Researcher: The target is lactoylglutathione lyase, with this sequence: MSGLTTEEVLACISKRDPDTEQFYLQQTMLRVKDPKKSLVFYSNVLGMRLLHKLDFPAMKFSVYFMGFEKDEDIPNNDEERLAWCFSRKGTLELTHNWGTESDETNYHNGNSEPRGFGHIGIAVPDLEASCERFEKMGVPFKKKPTDGVMKTIAFILDPDGYWIEIFNPKKIL

The starting design is a 77-residue minibinder: SEEEVKRIINELFKKAKEFIEKLPENSPAAKAALIYLYKGFSHFSGEELTEEQAEEFIKELFKKYDLDLDAYKKFIS

A model of the two together, with the target as the first chain:
Amino acid sequence: MSGLTTEEVLACISKRDPDTEQFYLQQTMLRVKDPKKSLVFYSNVLGMRLLHKLDFPAMKFSVYFMGFEKDEDIPNNDEERLAWCFSRKGTLELTHNWGTESDETNYHNGNSEPRGFGHIGIAVPDLEASCERFEKMGVPFKKKPTDGVMKTIAFILDPDGYWIEIFNPKKIL
Amino acid sequence: SEEEVKRIINELFKKAKEFIEKLPENSPAAKAALIYLYKGFSHFSGEELTEEQAEEFIKELFKKYDLDLDAYKKFIS
Repeated sequence: MSGLTTEEVLACISKRDPDTEQFYLQQTMLRVKDPKKSLVFYSNVLGMRLLHKLDFPAMKFSVYFMGFEKDEDIPNNDEERLAWCFSRKGTLELTHNWGTESDETNYHNGNSEPRGFGHIGIAVPDLEASCERFEKMGVPFKKKPTDGVMKTIAFILDPDGYWIEIFNPKKIL
Repeated sequence: SEEEVKRIINELFKKAKEFIEKLPENSPAAKAALIYLYKGFSHFSGEELTEEQAEEFIKELFKKYDLDLDAYKKFIS
């Protein structure tokens, strides 16, 4: 049993249907046990900005959209901000079911059986400098660049144990 | 039954969507309300949402975006 040949892969990829021309990947959602810890992590460790927060009291949950937008680009008007947020590409949606911060909730990260979602990736300009900074901040690692044969990546863990791949796209060789 | 609850919740979503879509197309409140409506309902897929929760969510949506709940009640009656 082997992977697909290049020819087999290309046969799977149709010419893009014009109806999809304006599609974009808007969000990846992660359930978080304690949004205070998650917001601190994604903002302080990774530099993400809070794009928008939505509360759904009837269903007892909140969502926090995080991303790498400039603070000055975030609209002041709440209604414009919501529409603007949903027009951003590649956002991270942190979902908090109210009460999980104080109960026994422990979300599965997909990297043990039963396997599923793996990780998100964050590109950095200097892998070694970034990892040194993460270590000083006490950020847990799943894999440091010095571990094993793949010296061009690291995996850090967010507060829920979700894996985050860290890499420099200009030095992937 | 679970199937009947899902059908009722989907109908509530459709009616709220239809009403909001008839508001002025360029209204920032109407656009935001549609996004909020979609996000709330899509999160639970209807299986974890009760009819009472869906009705309360719609009321909260109308309050949040200052939409006319009395007009909506007439629209769906």

How does it sit?

Modeller: The structures and binding changes here are all predictions, not measurements. On the binder's second helix, Ile35 rests against target Leu82, Ala83 and Phe86, and Tyr36 against target Leu54 and Phe56, while Lys39 forms a salt bridge with target Glu93. The third helix covers the target's Phe56 to Met59 stretch.

Researcher: What happens with the binder mutations p.Ala32Leu, p.Tyr36Phe and p.Glu56Gln?

Modeller: Predicted binding is much weaker. Originally, Ala32 touches target Glu79, Glu56 touches target Ala58, and Tyr36 hydrogen-bonds to the backbone of target Asp55. Phenylalanine lacks the hydroxyl for that bond, and leucine may crowd its neighbours, but the variant has no reliable pose to confirm either idea.

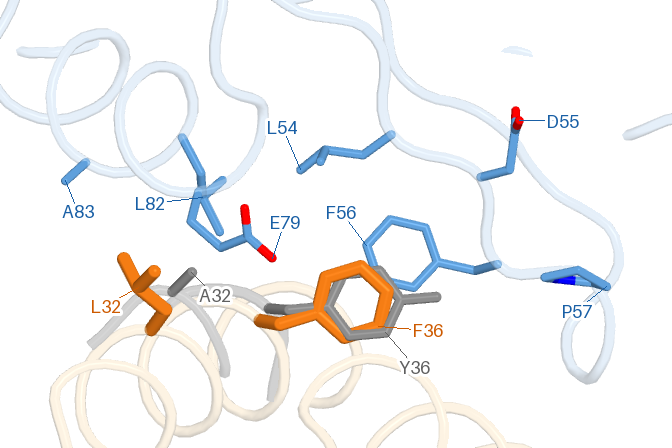
Mutations p.Tyr36Phe and p.Ala32Leu near target Asp55 and Glu79, with old side chains gray, new ones orange and target residues blue. In every panel, a dashed line is a polar contact in that particular model; the discussion ignores those that don't recur across predictions.

Researcher: And p.Pro28Ala, p.Ala32Gly and p.Glu60Lys?

Modeller: They also weaken predicted binding greatly, leaving the placement uncertain. Beforehand, Pro28 and Ala32 lie by target Glu79, while Glu60 meets target Pro57 and hydrogen-bonds to the backbone of target Ala58. Lysine may forfeit that bond, and flexible glycine may loosen the helix.

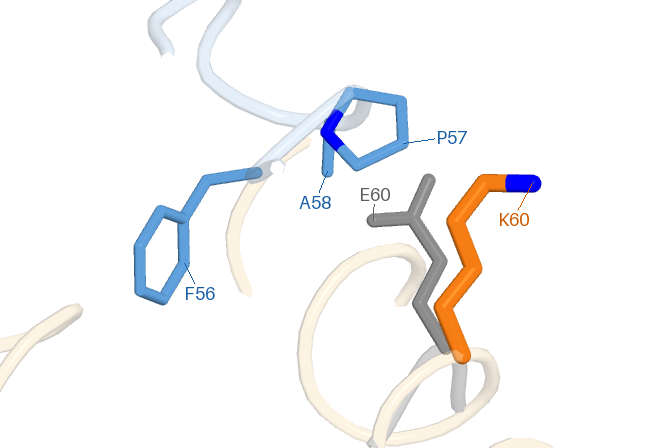
Mutation p.Glu60Lys beside target Pro57 and Ala58.

Researcher: How about p.Pro28Lys, p.Tyr36Ile and p.Glu60Tyr?

Modeller: Predicted binding is weaker. Tyr36 and Glu60 both hydrogen-bond to the target's backbone, and their replacements may be unable to do so. The new contacts cannot be assigned with confidence.

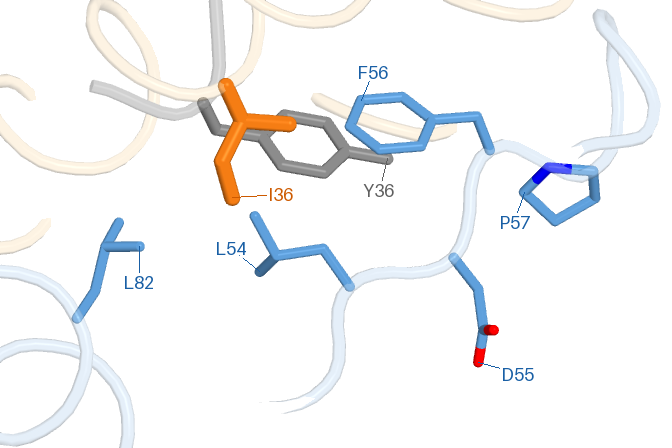
Mutation p.Tyr36Ile with target Leu54, Asp55 and Phe56.

Researcher: What do p.Ala32Glu, p.Glu56Leu and p.Phe57Gln do?

Modeller: They give much weaker predicted binding, with no dependable pose. Glutamate at binder position 32 could repel target Glu79. Polar glutamine is also probably a poor substitute for Phe57, whose ring lies against target Phe56 and Met59.

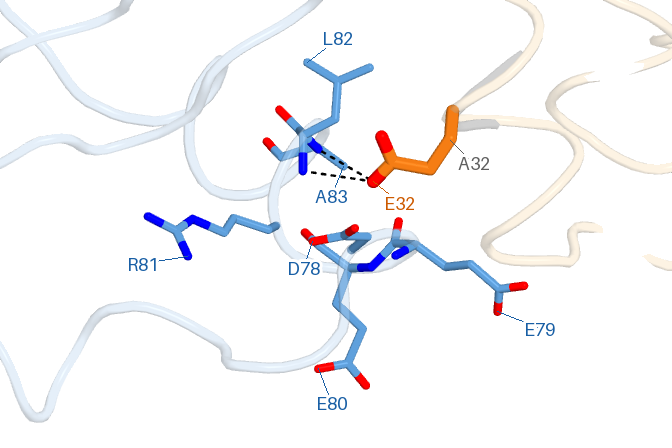
Mutation p.Ala32Glu near target Asp78, Glu79 and Glu80.

Researcher: What about p.Ile35Leu with p.Lys39Ile?

Modeller: This variant is predicted to bind more weakly. Leu35 keeps target Leu82 and Ala83 but loses target Phe86. Ile39 touches target Phe56 and Phe86, yet gives up lysine's salt bridge to target Glu93 and hydrogen bond to target Gln27. Nonpolar contact apparently does not make up for these losses.

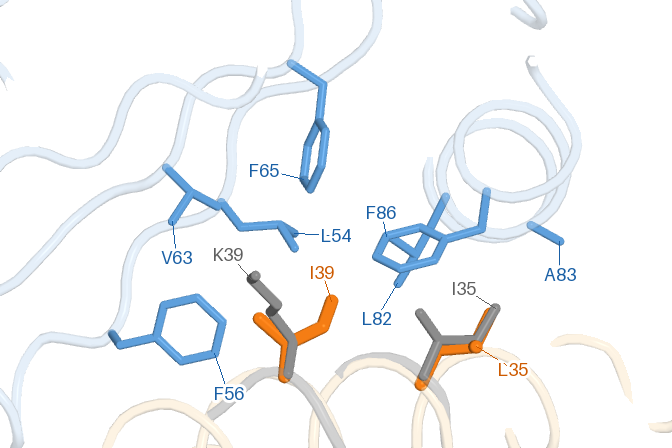
Mutations p.Lys39Ile and p.Ile35Leu among target Phe56, Leu82 and Phe86.

Researcher: And p.Ala29Lys, p.Tyr36Ser and p.Lys39Phe?

Modeller: Again, predicted binding weakens. Lys29 touches target Glu79 without Ala29's backbone hydrogen bond, and little Ser36 only grazes the surface tyrosine covered. Phe39 reaches target Phe56, Val63, Phe65 and Phe86, but cannot make lysine's polar bonds. Together, the losses seem to outweigh that broader packing.

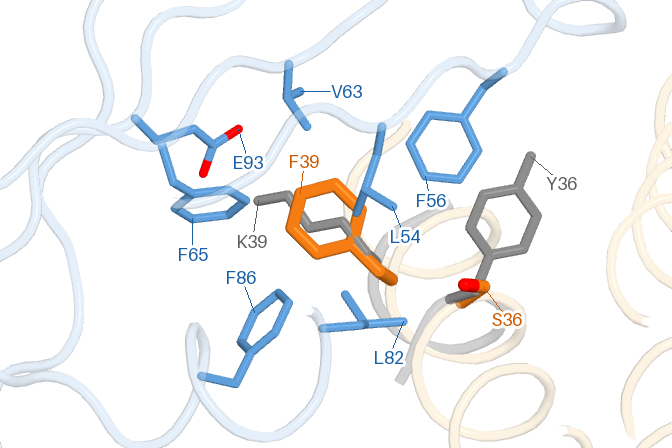
Mutations p.Lys39Phe and p.Tyr36Ser with target Phe56, Phe65, Phe86 and Glu93.

Researcher: How do p.Ile35Met and p.Lys39Arg fare?

Modeller: Predicted binding comes out weaker, and the pose is unresolved. Arginine keeps the positive charge, but its broader tip may fit less well by target Gln27 and Glu93. Alternatively, flexible methionine may settle less readily than isoleucine against target Leu82 and Phe86.

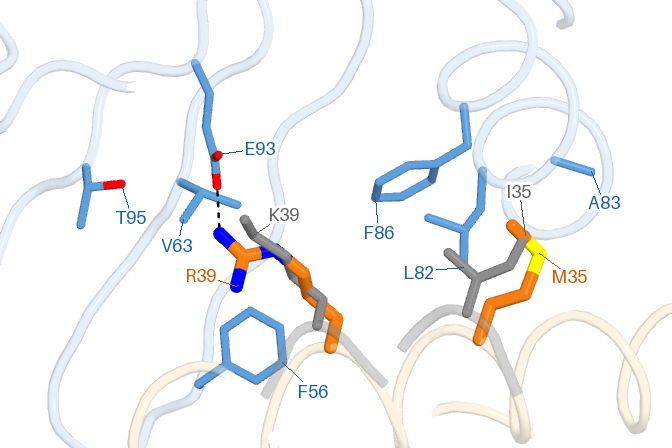
Mutations p.Lys39Arg and p.Ile35Met near target Leu82, Phe86 and Glu93.

Researcher: What follows from p.Ala32Val, p.Glu56Gln and p.Phe57His?

Modeller: Weaker predicted binding, without a trustworthy placement. Histidine is more polar than Phe57 and may suit target Phe56 and Met59 less well, while valine favors a helix less than alanine does. The starting design remains the running best.

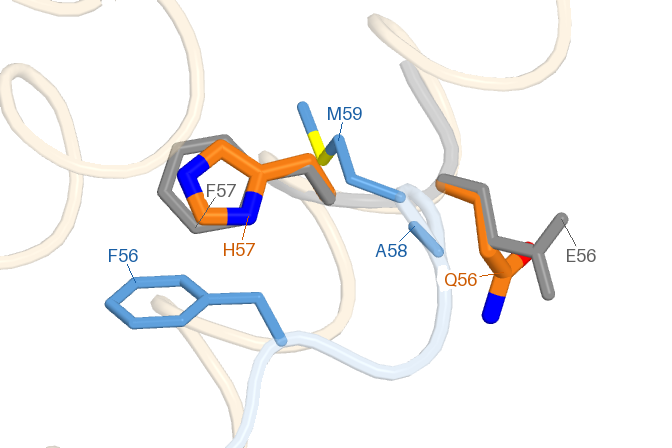
Mutations p.Phe57His and p.Glu56Gln beside target Phe56, Ala58 and Met59.

Researcher: And p.Gly40Ala with p.Leu49Ile?

Modeller: Predicted binding is much stronger. Gly40 hardly reaches the target, whereas alanine's methyl group rests on target Phe56 and Met59. In the loop, Ile49 retains leucine's contact with target Met59. Binder Lys39 also gains packing against target Val63 and Glu93, and binder His43 against target Met59. Alanine plausibly fills a small gap and steadies the second helix, though its effect cannot be separated from isoleucine's. Both mutations enter the running best.

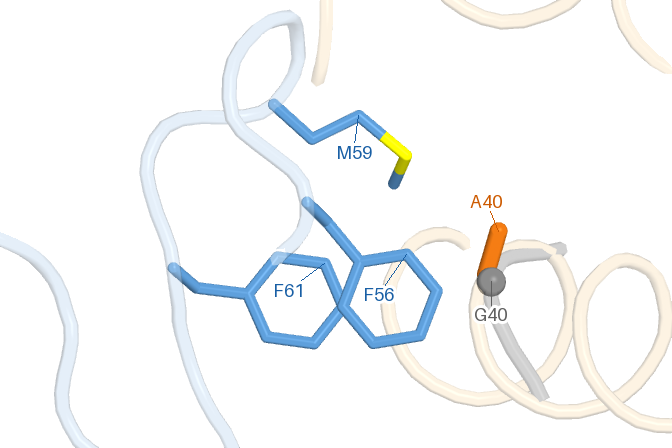
Mutation p.Gly40Ala with target Phe56, Met59 and Phe61.

Researcher: On that design, what about p.Ala29Asn, p.Ala40Ser and p.Glu47Gln?

Modeller: Binding is predicted to be far weaker, and no clear pose emerges. In the running best, loop residue Glu47 forms a salt bridge with target Arg31 and a hydrogen bond with target Asn97. Glutamine removes the charge, while Ser40 brings a hydroxyl to a nonpolar contact. Either could hurt.

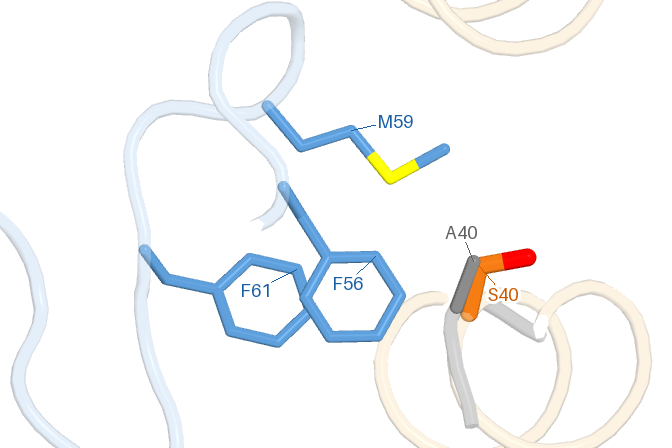
Mutation p.Ala40Ser beside target Phe56, Met59 and Phe61.

Researcher: What do p.Ala32Pro and p.Ile35Gln give?

Modeller: A large weakening of predicted binding. Pro32 only brushes target Glu79, where alanine sat closely. Gln35 loses target Ala83, and binder Gln53 loses its hydrogen bond to the backbone of target Ala58. Proline may distort the helix, and glutamine's amide probably suits target Leu82 and Phe86 poorly.

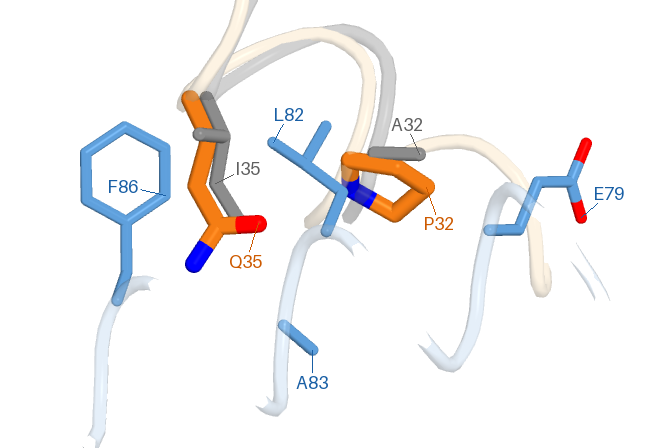
Mutations p.Ile35Gln and p.Ala32Pro near target Glu79, Leu82 and Phe86.

Researcher: How about p.Ala40Leu and p.Glu47Met?

Modeller: Predicted binding is much weaker, with the new contacts uncertain. Leucine may be too large for alanine's place against target Phe56 and Met59, and methionine cannot reproduce Glu47's salt bridge to target Arg31.

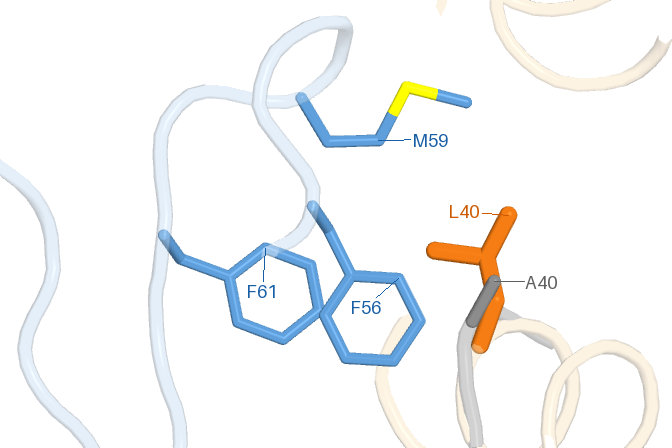
Mutation p.Ala40Leu with target Phe56, Met59 and Phe61.

Researcher: And p.Ala29Thr with p.Tyr36Pro?

Modeller: This pair sharply weakens predicted binding. Thr29 makes fuller contact with target Glu79, and Pro36 still touches target Phe56, but the bond to target Asp55 disappears. Binder Ala32, Ile35 and Glu60 lose packing on target Glu79, Ala83 and Pro57, respectively. That spread suggests a mid-helix proline disturbs the wider fit.

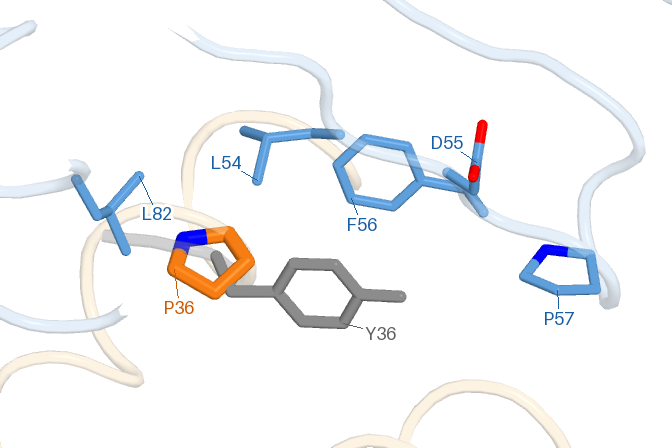
Mutation p.Tyr36Pro near target Leu54, Asp55 and Phe56.

Researcher: What happens with p.Ala32Arg, p.Ala40Gly and p.Phe57His?

Modeller: Much weaker binding is predicted, with no credible pose. Ala40 and Phe57 both lean on target Phe56 and Met59, so glycine and histidine may erode the same nonpolar contact. Arginine could attract target Glu79, but any such benefit fails to rescue the combination.

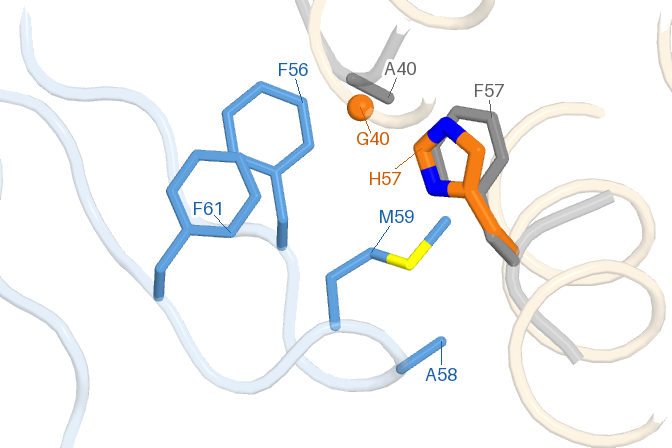
Mutations p.Phe57His and p.Ala40Gly beside target Phe56, Met59 and Phe61.

Researcher: How do p.Ile35Tyr, p.Tyr38Lys and p.Glu56Ala fare?

Modeller: Predicted binding is stronger. Tyr35 keeps isoleucine's partners, target Leu82, Ala83 and Phe86, and its ring may cover them more fully. Lys38 gives up tyrosine's contact with target Phe86, and Ala56 only skims target Ala58. Binder Tyr36 gains packing on target Leu54 and Leu82, as does binder Pro28 on target Glu79. However, the hydrogen bonds from Tyr36 and Gln53 to the target's backbone go, as does Glu60's contact with target Pro57. No single mutation can be credited, and all three carry forward.

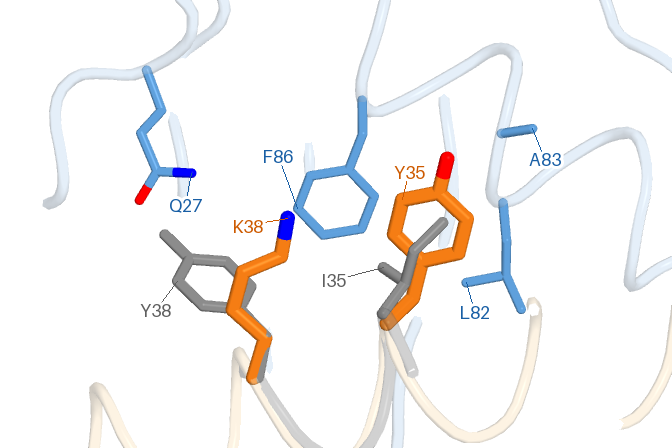
Mutations p.Ile35Tyr and p.Tyr38Lys with target Leu82, Ala83 and Phe86.

Researcher: And p.Ser27Asn, p.Pro28Leu and p.Ser45Leu?

Modeller: These strengthen predicted binding and join the running best. Leu28, at the start of the second helix, touches target Glu79 as proline did. Binder positions 27 and 45 have no persistent target contact before or after, so the contacts do not explain the gain.

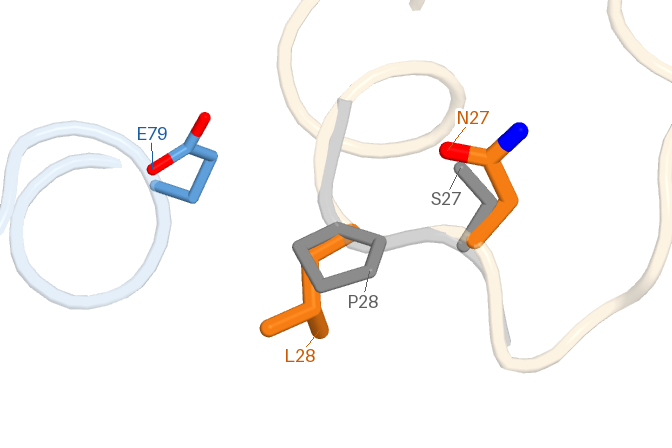
Mutations p.Pro28Leu and p.Ser27Asn with target Glu79.

Researcher: What about p.Phe13Tyr, p.Tyr35Ser and p.Lys39Asp?

Modeller: Predicted binding becomes far weaker, and the binder cannot be placed reliably. Aspartate would put a negative charge where Lys39 pairs with target Glu93, and serine removes the ring covering target Leu82 and Phe86. Both seem likelier causes than the change to Phe13, which only grazes target Met59 from the first helix.

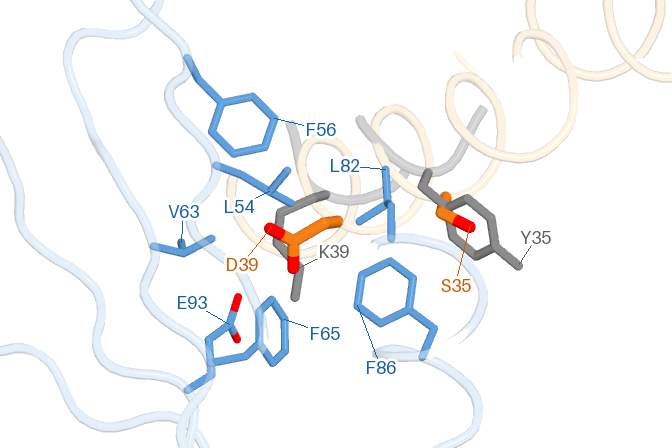
Mutations p.Lys39Asp and p.Tyr35Ser near target Leu82, Phe86 and Glu93.

Researcher: What do p.Ala29Leu, p.Gly46Arg and p.Glu47Asp do?

Modeller: They weaken predicted binding. Leu29 gains packing on target Glu79 and Arg46 on target Met29, but that arginine sits near target Arg31 and may repel it. The shorter Asp47 keeps the salt bridge to target Arg31 while losing the hydrogen bond to target Asn97.

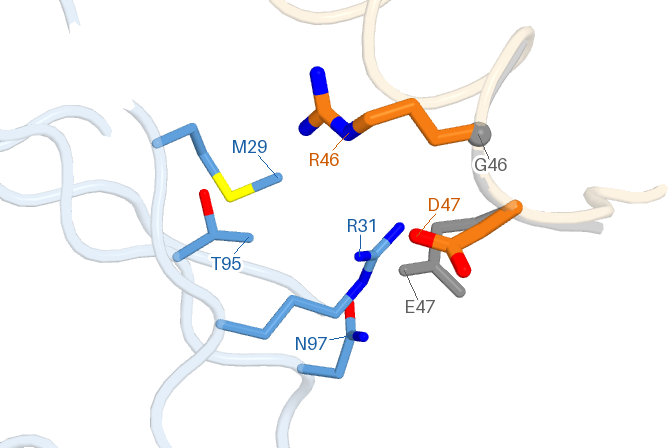
Mutations p.Glu47Asp and p.Gly46Arg beside target Met29, Arg31 and Asn97.

Researcher: Which design is best overall?

Modeller: The one carrying p.Ser27Asn, p.Pro28Leu, p.Ile35Tyr, p.Tyr38Lys, p.Gly40Ala, p.Ser45Leu, p.Leu49Ile and p.Glu56Ala. Its predicted binding is much stronger than the starting design's, and its interface is modelled with confidence.

Its sequence is: SEEEVKRIINELFKKAKEFIEKLPENNLAAKAALYYLKKAFSHFLGEEITEEQAEAFIKELFKKYDLDLDAYKKFIS

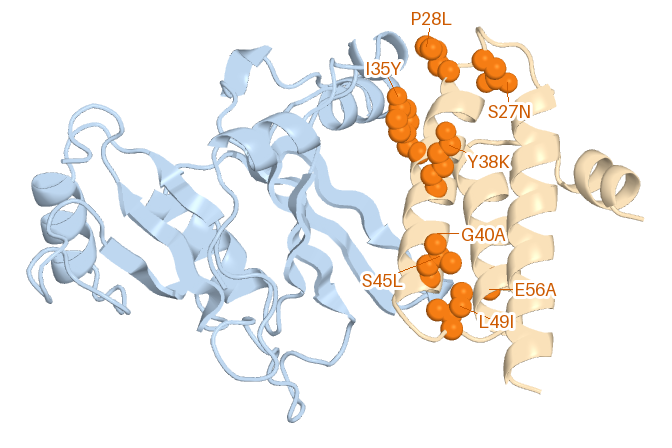
The final complex, with the target pale blue, the binder pale orange and side chains that differ from the start as orange spheres.

Researcher: So what does this target want from a binder?

Modeller: The mutations come in groups, so each preference is an inference. The predictions favor nonpolar cover for target Phe56 and Met59, from a small alanine at binder position 40, phenylalanine at 57 and an aliphatic residue at 49. They also favor large side chains at binder positions 35 and 36, here tyrosines, spanning target Leu54, Leu82 and Phe86. Beside that packing, they favor binder Lys39 for target Glu93 and Gln27, and binder Glu47, long enough to reach both target Arg31 and Asn97.

On the binder, the predictions argue against replacing Ala32, putting proline within the second helix, or placing serine or glutamine on the nonpolar patches. They also disfavor extra bulk at position 40, losing the charge at 39 or 47, and adding a positive charge beside target Arg31.